# Recognition of an ESAT-6-like protein by a nanobody

The target was a bacterial ESAT-6-like protein, one of a family of small helical proteins. Its binding site lay along helices and mixed charged and polar side chains with leucines and valines.

Target sequence: MNMDDVHREMLQFRAALLDFNTHLGEALNNLETQHAEIAPHWKDEARQHYDEQWTQLHEIARRYVNQESVTHVEFLNSKLDALDRYLHGG

The binder was a 123-residue nanobody, with variable loops CDR1, CDR2 and CDR3. Residues were numbered sequentially along each chain, not by an antibody scheme.

Starting sequence: QVQLQESGGGLVQAGGSLRLSCTTSGRITRTYLYSWFRQAPGEEREFVGAIQRFGDNADYADSVKGRFTISRDNAKNTFYLQMNSLKTEDTAVYYCAAIAYDRDYPGSYDLYWGQGTQVTVSS

Folding the sequences together gives this model.
């Protein structure tokens, strides 16, 4: 695999990662909406246990979607820029 | 061709407020995430905060929580960073960014950056 092939595969990976990140964010938004819609109708002890688990999952997922996903794409962009300069003298 | 453009930077005294704006071009559609980053001289670019296109799901760096607020006006293709209780440590070039679809480059979302606006907080 030469460096042109690596560059092309990294571009494909970045595209797939961006698609994954956006679909994850949309799914998380849908879950947040459904979670809020259940609250007035489900108020027993099982709901309390569910809320504790939801809070843990939600905090991790939201931080990834809003913060870490952008830094991951930026990291890939910096490596792609470096590889492009190597391949094309720029 | 510039896809995002920041405005509203400037000089402000510590304790003051400033509102930055970021306008996206008409080529940028289906924006998924609006975000702000900043970079002080000699430092790496750091995350400030982000908000998704819909809902109240904003997130902020710990260093700015409670002082900065991101908002958006989808009808104006603009999002904002309201900065209150500014500190000298907030001095930086502020960049807006968006993860969005470019209608002229179909197939996937991409990350787009503005060119930056300087914010200087004097003591």
């Amino acid at each position: 695999m030469n460096m042109d092939d690596v560059h092309r595969e990294m571009l494909q990976f970045r595209a797939a990662l961006l698609d994954f990140n956006t679909h994850l964010g949309e799914a998380l938004n849908n879950l947040e909406t459904q979670h809020a819609e259940i609250a007035p109708h489900w108020k027993d002890e099982a709901r309390q246990h569910y809320d504790e688990q939801w809070t843990q999952l939600h905090e991790i997922a939201r931080r990834y979607v809003n913060q870490e996903s952008v830094t991951h794409v930026e990291f890939l962009n910096s490596k792609l820029d470096a590889l492009d300069r190597y391949l094309h003298g720029g | 061709q510039v896809q995002l453009q920041e405005s509203g930077g400037g000089l402000v005294q510590a304790g003051g407020s400033l509102r930055l704006s970021c306008t996206t071009s008409g080529r940028i559609t289906r924006t998924y995430l609006y975000s702000w980053f900043r970079q002080a001289p000699g430092e790496e670019r750091e995350f400030v905060g982000a908000i998704q296109r819909f809902g109240d799901n904003a997130d902020y760096a710990d260093s700015v929580k409670g002082r900065f607020t991101i908002s958006r006006d989808n009808a104006k293709n603009t999002f904002y960073l309201q900065m209150n209780s500014l500190k000298t440590e907030d001095t930086a070039v502020y960049y807006c960014a968006a993860i969005a679809y470019d209608r002229d480059y179909p197939g996937s979302y991409d990350l787009y950056w503005g060119q930056g606006t300087q914010v200087t907080v004097s003591s």

Structures and binding outcomes alike were in silico predictions, with a model's rating of the interface in place of measurement. Each step was compared with the parent sequence, the best design up to that point.

## 1. Ala50Gln and Asn57Trp

The CDR2 mutations Ala50Gln and Asn57Trp were together predicted to be damaging. Both added bulk, but neither parent nor variant could be placed reliably on the target, so contacts offered no explanation.

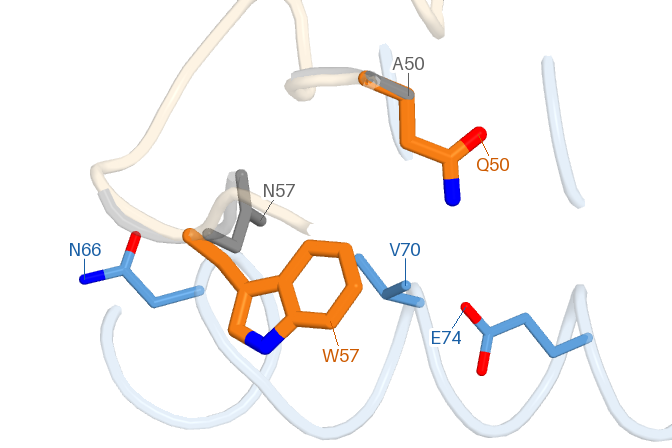
Ala50Gln and Asn57Trp, with the old binder overlaid on the new pose, old side chains gray, new ones orange, and target Asn66, Val70 and Glu74 blue. Dashes in these pictures mark polar contacts in a single prediction; the text follows the consensus of the predictions, so the two can differ.

## 2. Tyr32Gln

In CDR1, Tyr32Gln was predicted to be tolerated. Exchanging an aromatic ring for a flexible amide left the binding orientation uncertain, and the parent sequence was kept.

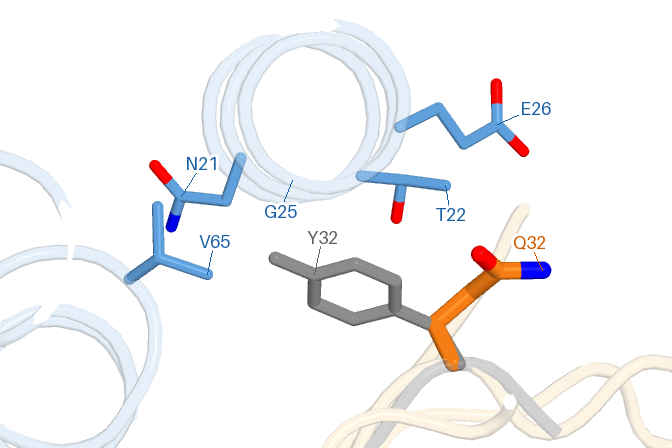
Tyr32Gln with target Asn21, Thr22, Gly25, Glu26 and Val65.

## 3. Leu33Ile and Leu111Tyr

Combining Leu33Ile in CDR1 with Leu111Tyr in CDR3 was predicted to be damaging. One moved a branch nearer the backbone and the other added a ring. Without a dependable pose the cause stayed unknown, and the starting sequence remained the parent.

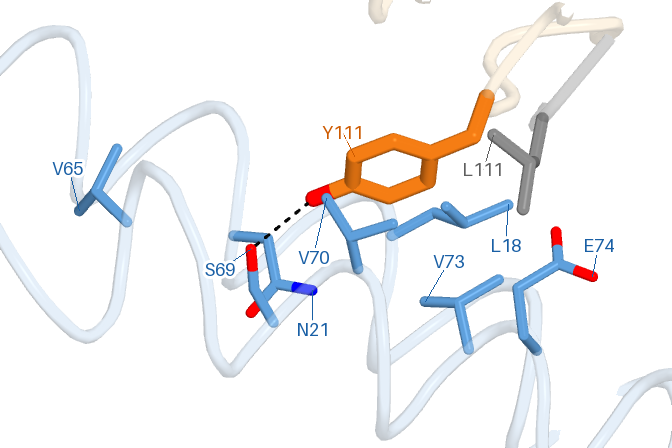
Leu111Tyr with target residues including Val70, Val73 and Glu74.

## 4. Gln52Arg

Gln52Arg, in CDR2, was predicted to be highly advantageous and entered the parent sequence. The previously unsettled binder now adopted a defined pose. Its arginine packed against target Leu28 and Val65, hydrogen-bonded to target Asn29 and Asn66, and formed a salt bridge with target Glu32.

Arginine is longer than glutamine and ends in a positively charged group rich in hydrogen-bond donors. It probably suited this spot because its stem could lie against nonpolar residues while its tip reached the amides and the acid.

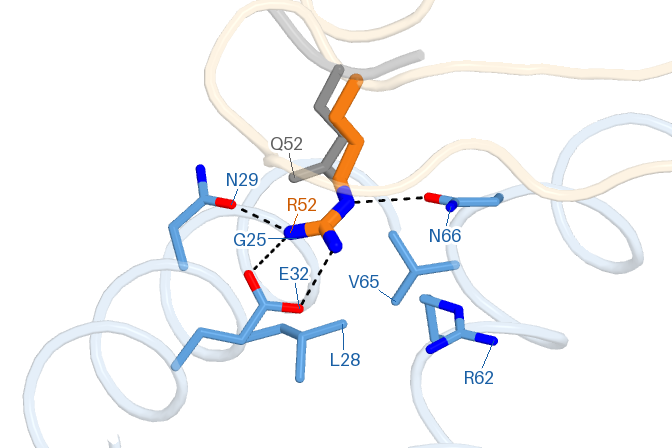
Gln52Arg with target Leu28, Asn29, Glu32, Val65 and Asn66.

## 5. Tyr32Asn and Tyr109Pro

For Tyr32Asn in CDR1 with Tyr109Pro in CDR3, the predicted effect was strongly advantageous, and both were carried forward. Binder Tyr32 had hydrogen-bonded to the backbone of target Asn21 and rested against target Thr22, Gly25 and Val65, whereas asparagine touched only the threonine. Proline kept binder Tyr109's contact with target Thr22 and added target Leu18. Binder Tyr101 also settled against that threonine.

Removing two large rings may have let the loops fit the helix better, and proline may have stiffened CDR3. Their separate contributions were not resolved.

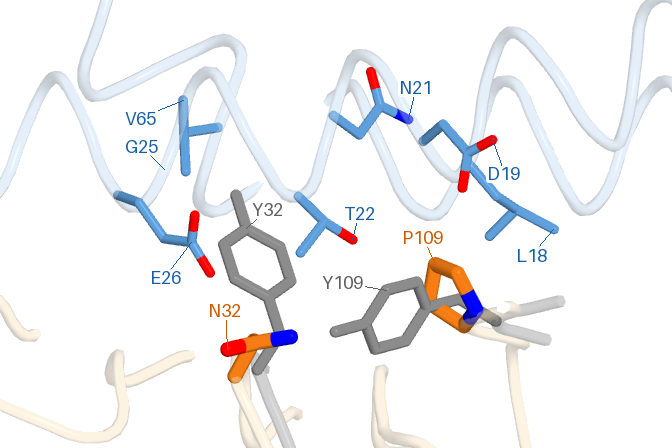
Tyr32Asn and Tyr109Pro with target Leu18, Asn21, Thr22, Gly25 and Val65.

## 6. Gly55Ser and Asn57Phe

The CDR2 pair Gly55Ser and Asn57Phe was predicted to be advantageous and joined the parent sequence. Glycine had lacked a stable partner, but serine hydrogen-bonded to target Glu32. Phenylalanine preserved the asparagine's backbone hydrogen bond to target Asn66 and added packing against target Glu32, His58 and Arg62. Binder Arg52 also reached target Gly25.

Charged side chains have carbon stems that a ring can cover. That packing, the new hydrogen bond, or both could have supplied the gain.

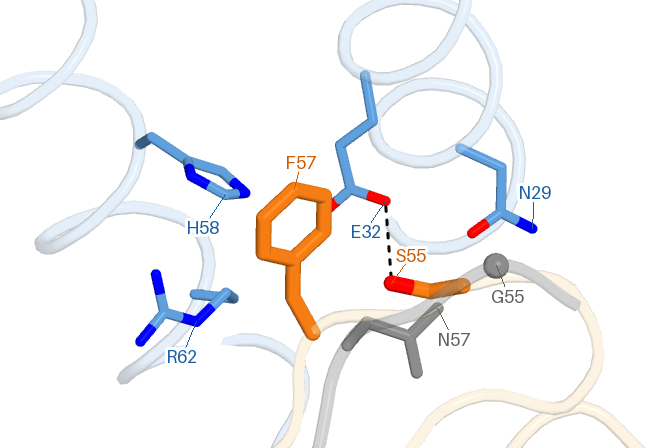
Gly55Ser and Asn57Phe with target Asn29, Glu32, His58 and Arg62.

## 7. Ser55Thr

Ser55Thr was tolerated in the prediction, and the parent kept serine. Both residues hydrogen-bonded to target Glu32, suggesting that threonine's hydroxyl did the same job and its methyl added little.

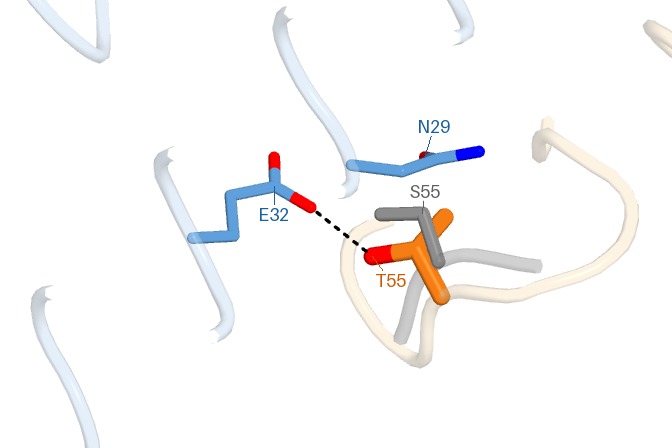
Ser55Thr with target Asn29 and Glu32.

## 8. Ser55Arg and Asp59Asn

Together, Ser55Arg and Asp59Asn in CDR2 were predicted to be tolerated, leaving the parent unchanged. Arginine replaced serine's hydrogen bond to target Glu32 with a salt bridge and also engaged target Asn29 and Thr33. Asparagine stayed against target Arg62 and Asn66, but only hydrogen-bonded to the former, where aspartate had made a salt bridge.

Elsewhere, packing was gained around target Val70, while contacts with target Thr22, Gly25 and Glu74 were lost. The gains and losses may have cancelled.

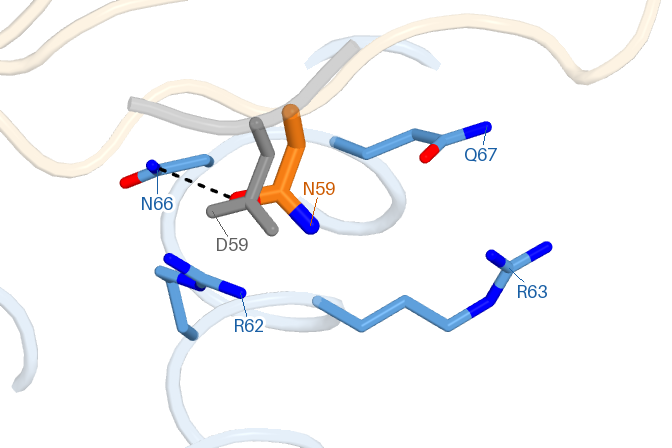
Asp59Asn with target Arg62, Arg63, Asn66 and Gln67.

## 9. Arg52Asn and Phe57Asn

Arg52Asn with Phe57Asn was predicted to be severely damaging and was discarded. Of the arginine's contacts, binder Asn52 kept only the hydrogen bond to target Asn66. Binder Asn57 made a backbone hydrogen bond to target Arg62 but reproduced none of the ring's packing, and binder Ser55 lost target Glu32.

New contacts, including those of binder Phe54 with target Gly25 and Glu26, did not compensate. The short amides probably could not span the surface their predecessors had covered.

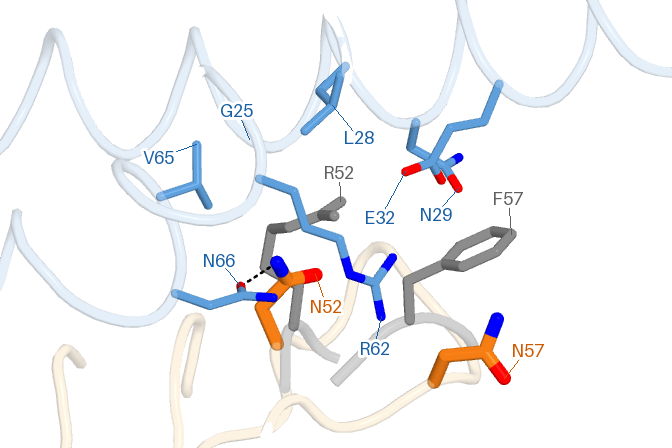
Arg52Asn and Phe57Asn with target Leu28, Asn29, Glu32, Arg62 and Asn66.

## 10. Ala58Lys

The CDR2 mutation Ala58Lys was predicted to be tolerated but was not adopted. Both side chains only grazed target Arg62 and Asn66, suggesting a peripheral position. Binder Arg52 lost contact with target Gly25 at no evident cost.

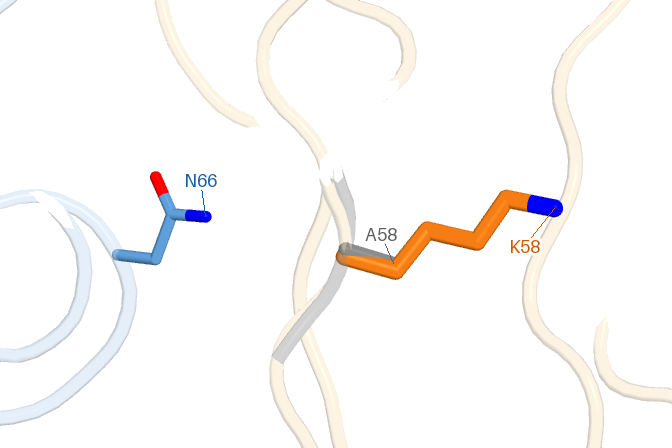
Ala58Lys with target Asn66.

## 11. Asp59Glu

Asp59Glu was tolerated according to the model, and the parent kept aspartate. The longer acid preserved the salt bridge with target Arg62, though it shifted its packing from that residue to target Arg63 and lost its hydrogen bond to target Asn66. Binder Ala50 gained a backbone hydrogen bond to that asparagine. Either acid apparently served.

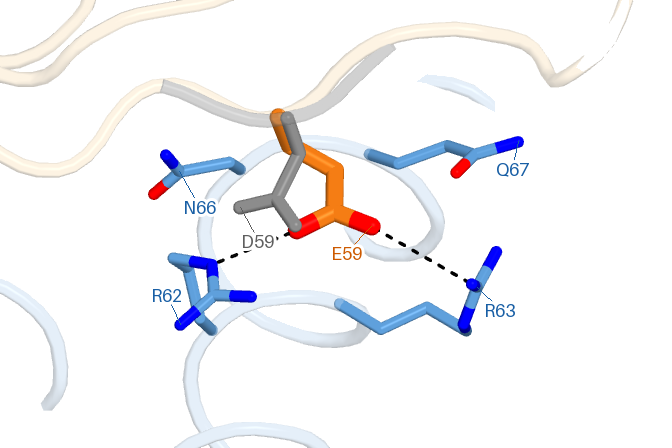
Asp59Glu with target Arg62, Arg63, Asn66 and Gln67.

## 12. Asp59Trp and Asp110Ala

Pairing Asp59Trp with the CDR3 mutation Asp110Ala was predicted to be highly damaging, so neither was kept. Tryptophan lay against target Glu59, Arg63 and Asn66 and hydrogen-bonded to target Gln67, but the salt bridge to target Arg62 was gone. Alanine merely brushed target Leu18, whereas binder Asp110 had paired with target Arg14.

Binder Arg52 also lost its packing against target Leu28 and its salt bridge with target Glu32. The loss of charge pairing across the site was a likely cause.

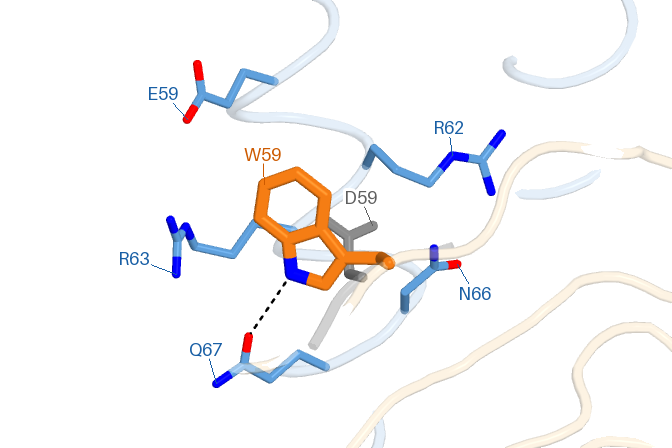
Asp59Trp with target Glu59, Arg62, Arg63, Asn66 and Gln67.

## 13. Phe57Asn and Asp110Tyr

The predicted effect of Phe57Asn with Asp110Tyr was damaging, and the parent stood. Asparagine traded the ring's broad packing for a hydrogen bond to target Glu32. Tyrosine gave up the salt bridge to target Arg14 and scarcely reached target Leu18. Either loss could have been responsible.

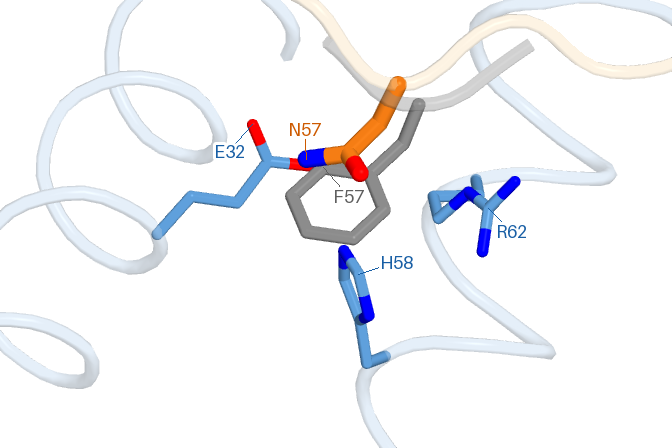
Phe57Asn with target Glu32, His58 and Arg62.

## 14. Arg52Leu and Tyr101Asn

Arg52Leu and the CDR3 mutation Tyr101Asn were jointly predicted to be severely damaging and were dropped. Leucine still touched target Gly25 and Val65, but lost target Leu28 and all of arginine's polar bonds. Binder Asn101 found no lasting partner, where tyrosine had met target Thr22. Nonpolar packing alone seemed insufficient at binder position 52, although the second mutation may have shared the blame.

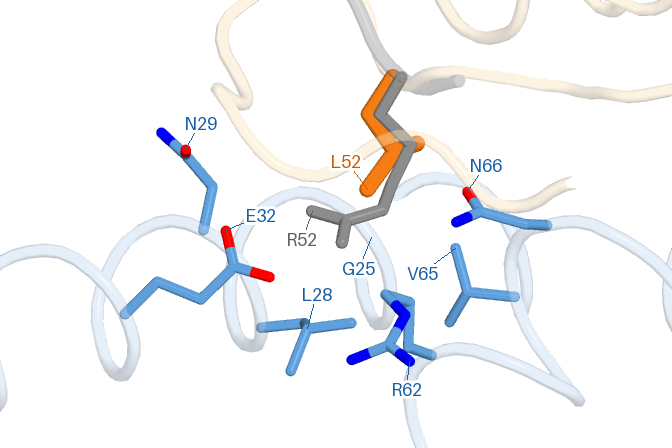
Arg52Leu with target Gly25, Leu28, Asn29, Glu32, Val65 and Asn66.

## 15. Ala58Gln

Ala58Gln was predicted to be tolerated, with no change of parent. Glutamine retained only a glancing contact with target Arg62, and binder Arg52 again lost target Gly25. As with lysine, this position seemed to contribute little.

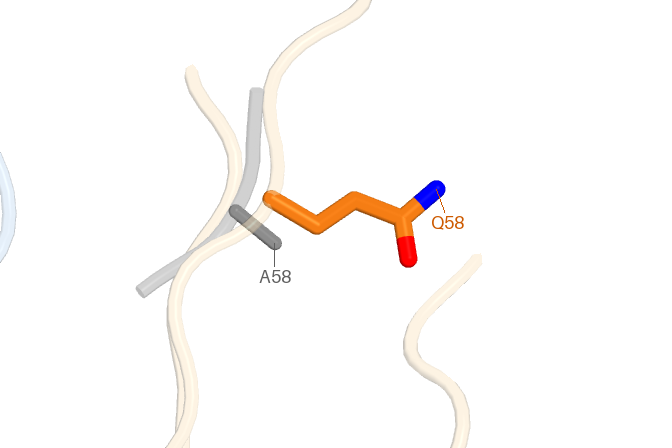
Ala58Gln, with no target residue near enough to be drawn.

## 16. Ser55Ile and Tyr101Trp

In combination, Ser55Ile and Tyr101Trp were predicted to be damaging and were set aside. Isoleucine touched target Asn29 but could not hydrogen-bond to target Glu32, while tryptophan maintained the packing against target Thr22. Binder Phe57 lost its backbone hydrogen bond to target Asn66, and binder Asp59 its packing against target Arg62. A nonpolar residue may have disturbed CDR2, though the larger CDR3 ring could also have mattered.

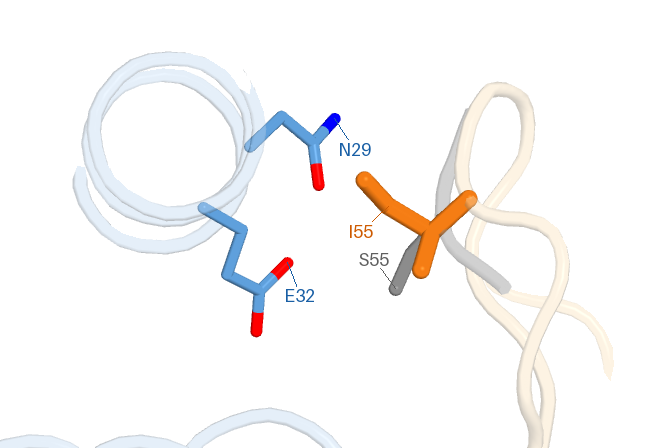
Ser55Ile with target Asn29 and Glu32.

## 17. Phe57Tyr

Phe57Tyr was predicted to be tolerated, and the parent retained phenylalanine. Both rings lay against target Glu32, His58 and Arg62, with the backbone hydrogen bond to target Asn66 intact. The extra hydroxyl apparently offered no benefit.

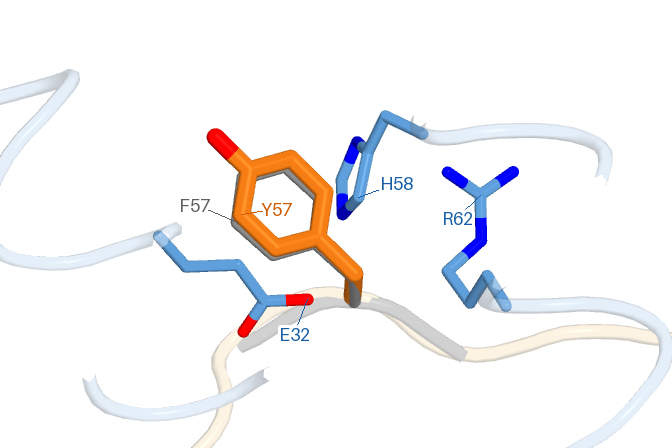
Phe57Tyr with target Glu32, His58 and Arg62.

## The resulting design and the target's preferences

The best design came from step 6 and carried Tyr32Asn, Gln52Arg, Gly55Ser, Asn57Phe and Tyr109Pro. It had a confidently modelled interface and was predicted to bind far better than the start.

Final sequence: QVQLQESGGGLVQAGGSLRLSCTTSGRITRTNLYSWFRQAPGEEREFVGAIRRFSDFADYADSVKGRFTISRDNAKNTFYLQMNSLKTEDTAVYYCAAIAYDRDYPGSPDLYWGQGTQVTVSS

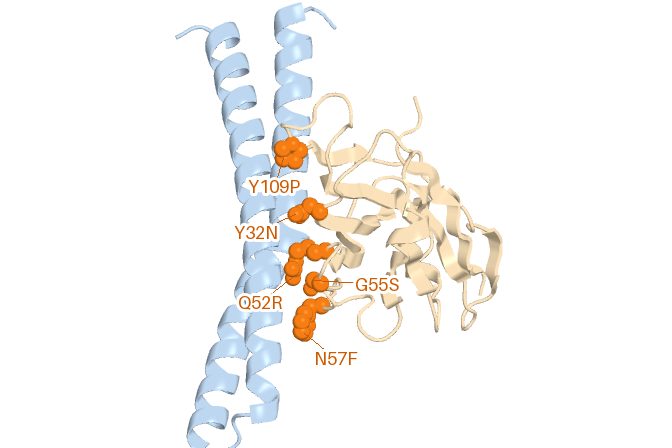
The final complex, with the target pale blue, the binder pale orange and side chains differing from the start as orange spheres.

The predictions most clearly favored arginine at binder position 52, where it combined nonpolar packing with bonds to target Asn29, Glu32 and Asn66. Nearby on the binder, they favored a hydrogen-bond donor at 55 and phenylalanine or tyrosine at 57. Either acid suited position 59, opposite target Arg62, although asparagine was tolerated alongside Ser55Arg. Binder position 58 accepted both longer residues tried.

Evidence from paired mutations also favored binder Asn32, Tyr101 and Pro109 around target Leu18 and Thr22, and binder Asp110 opposite target Arg14. Binder Phe37, Leu111 and Trp113 covered the patch formed by target Val70, Val73 and Glu74, though none was varied alone.

The predictions disfavored combinations that removed the binder's arginine at 52 or ring at 57, made 55 nonpolar, or removed the acid at 110, particularly along with that at 59. Overall, they favored side chains that packed along the helices while also satisfying the target's charges and hydrogen bonds.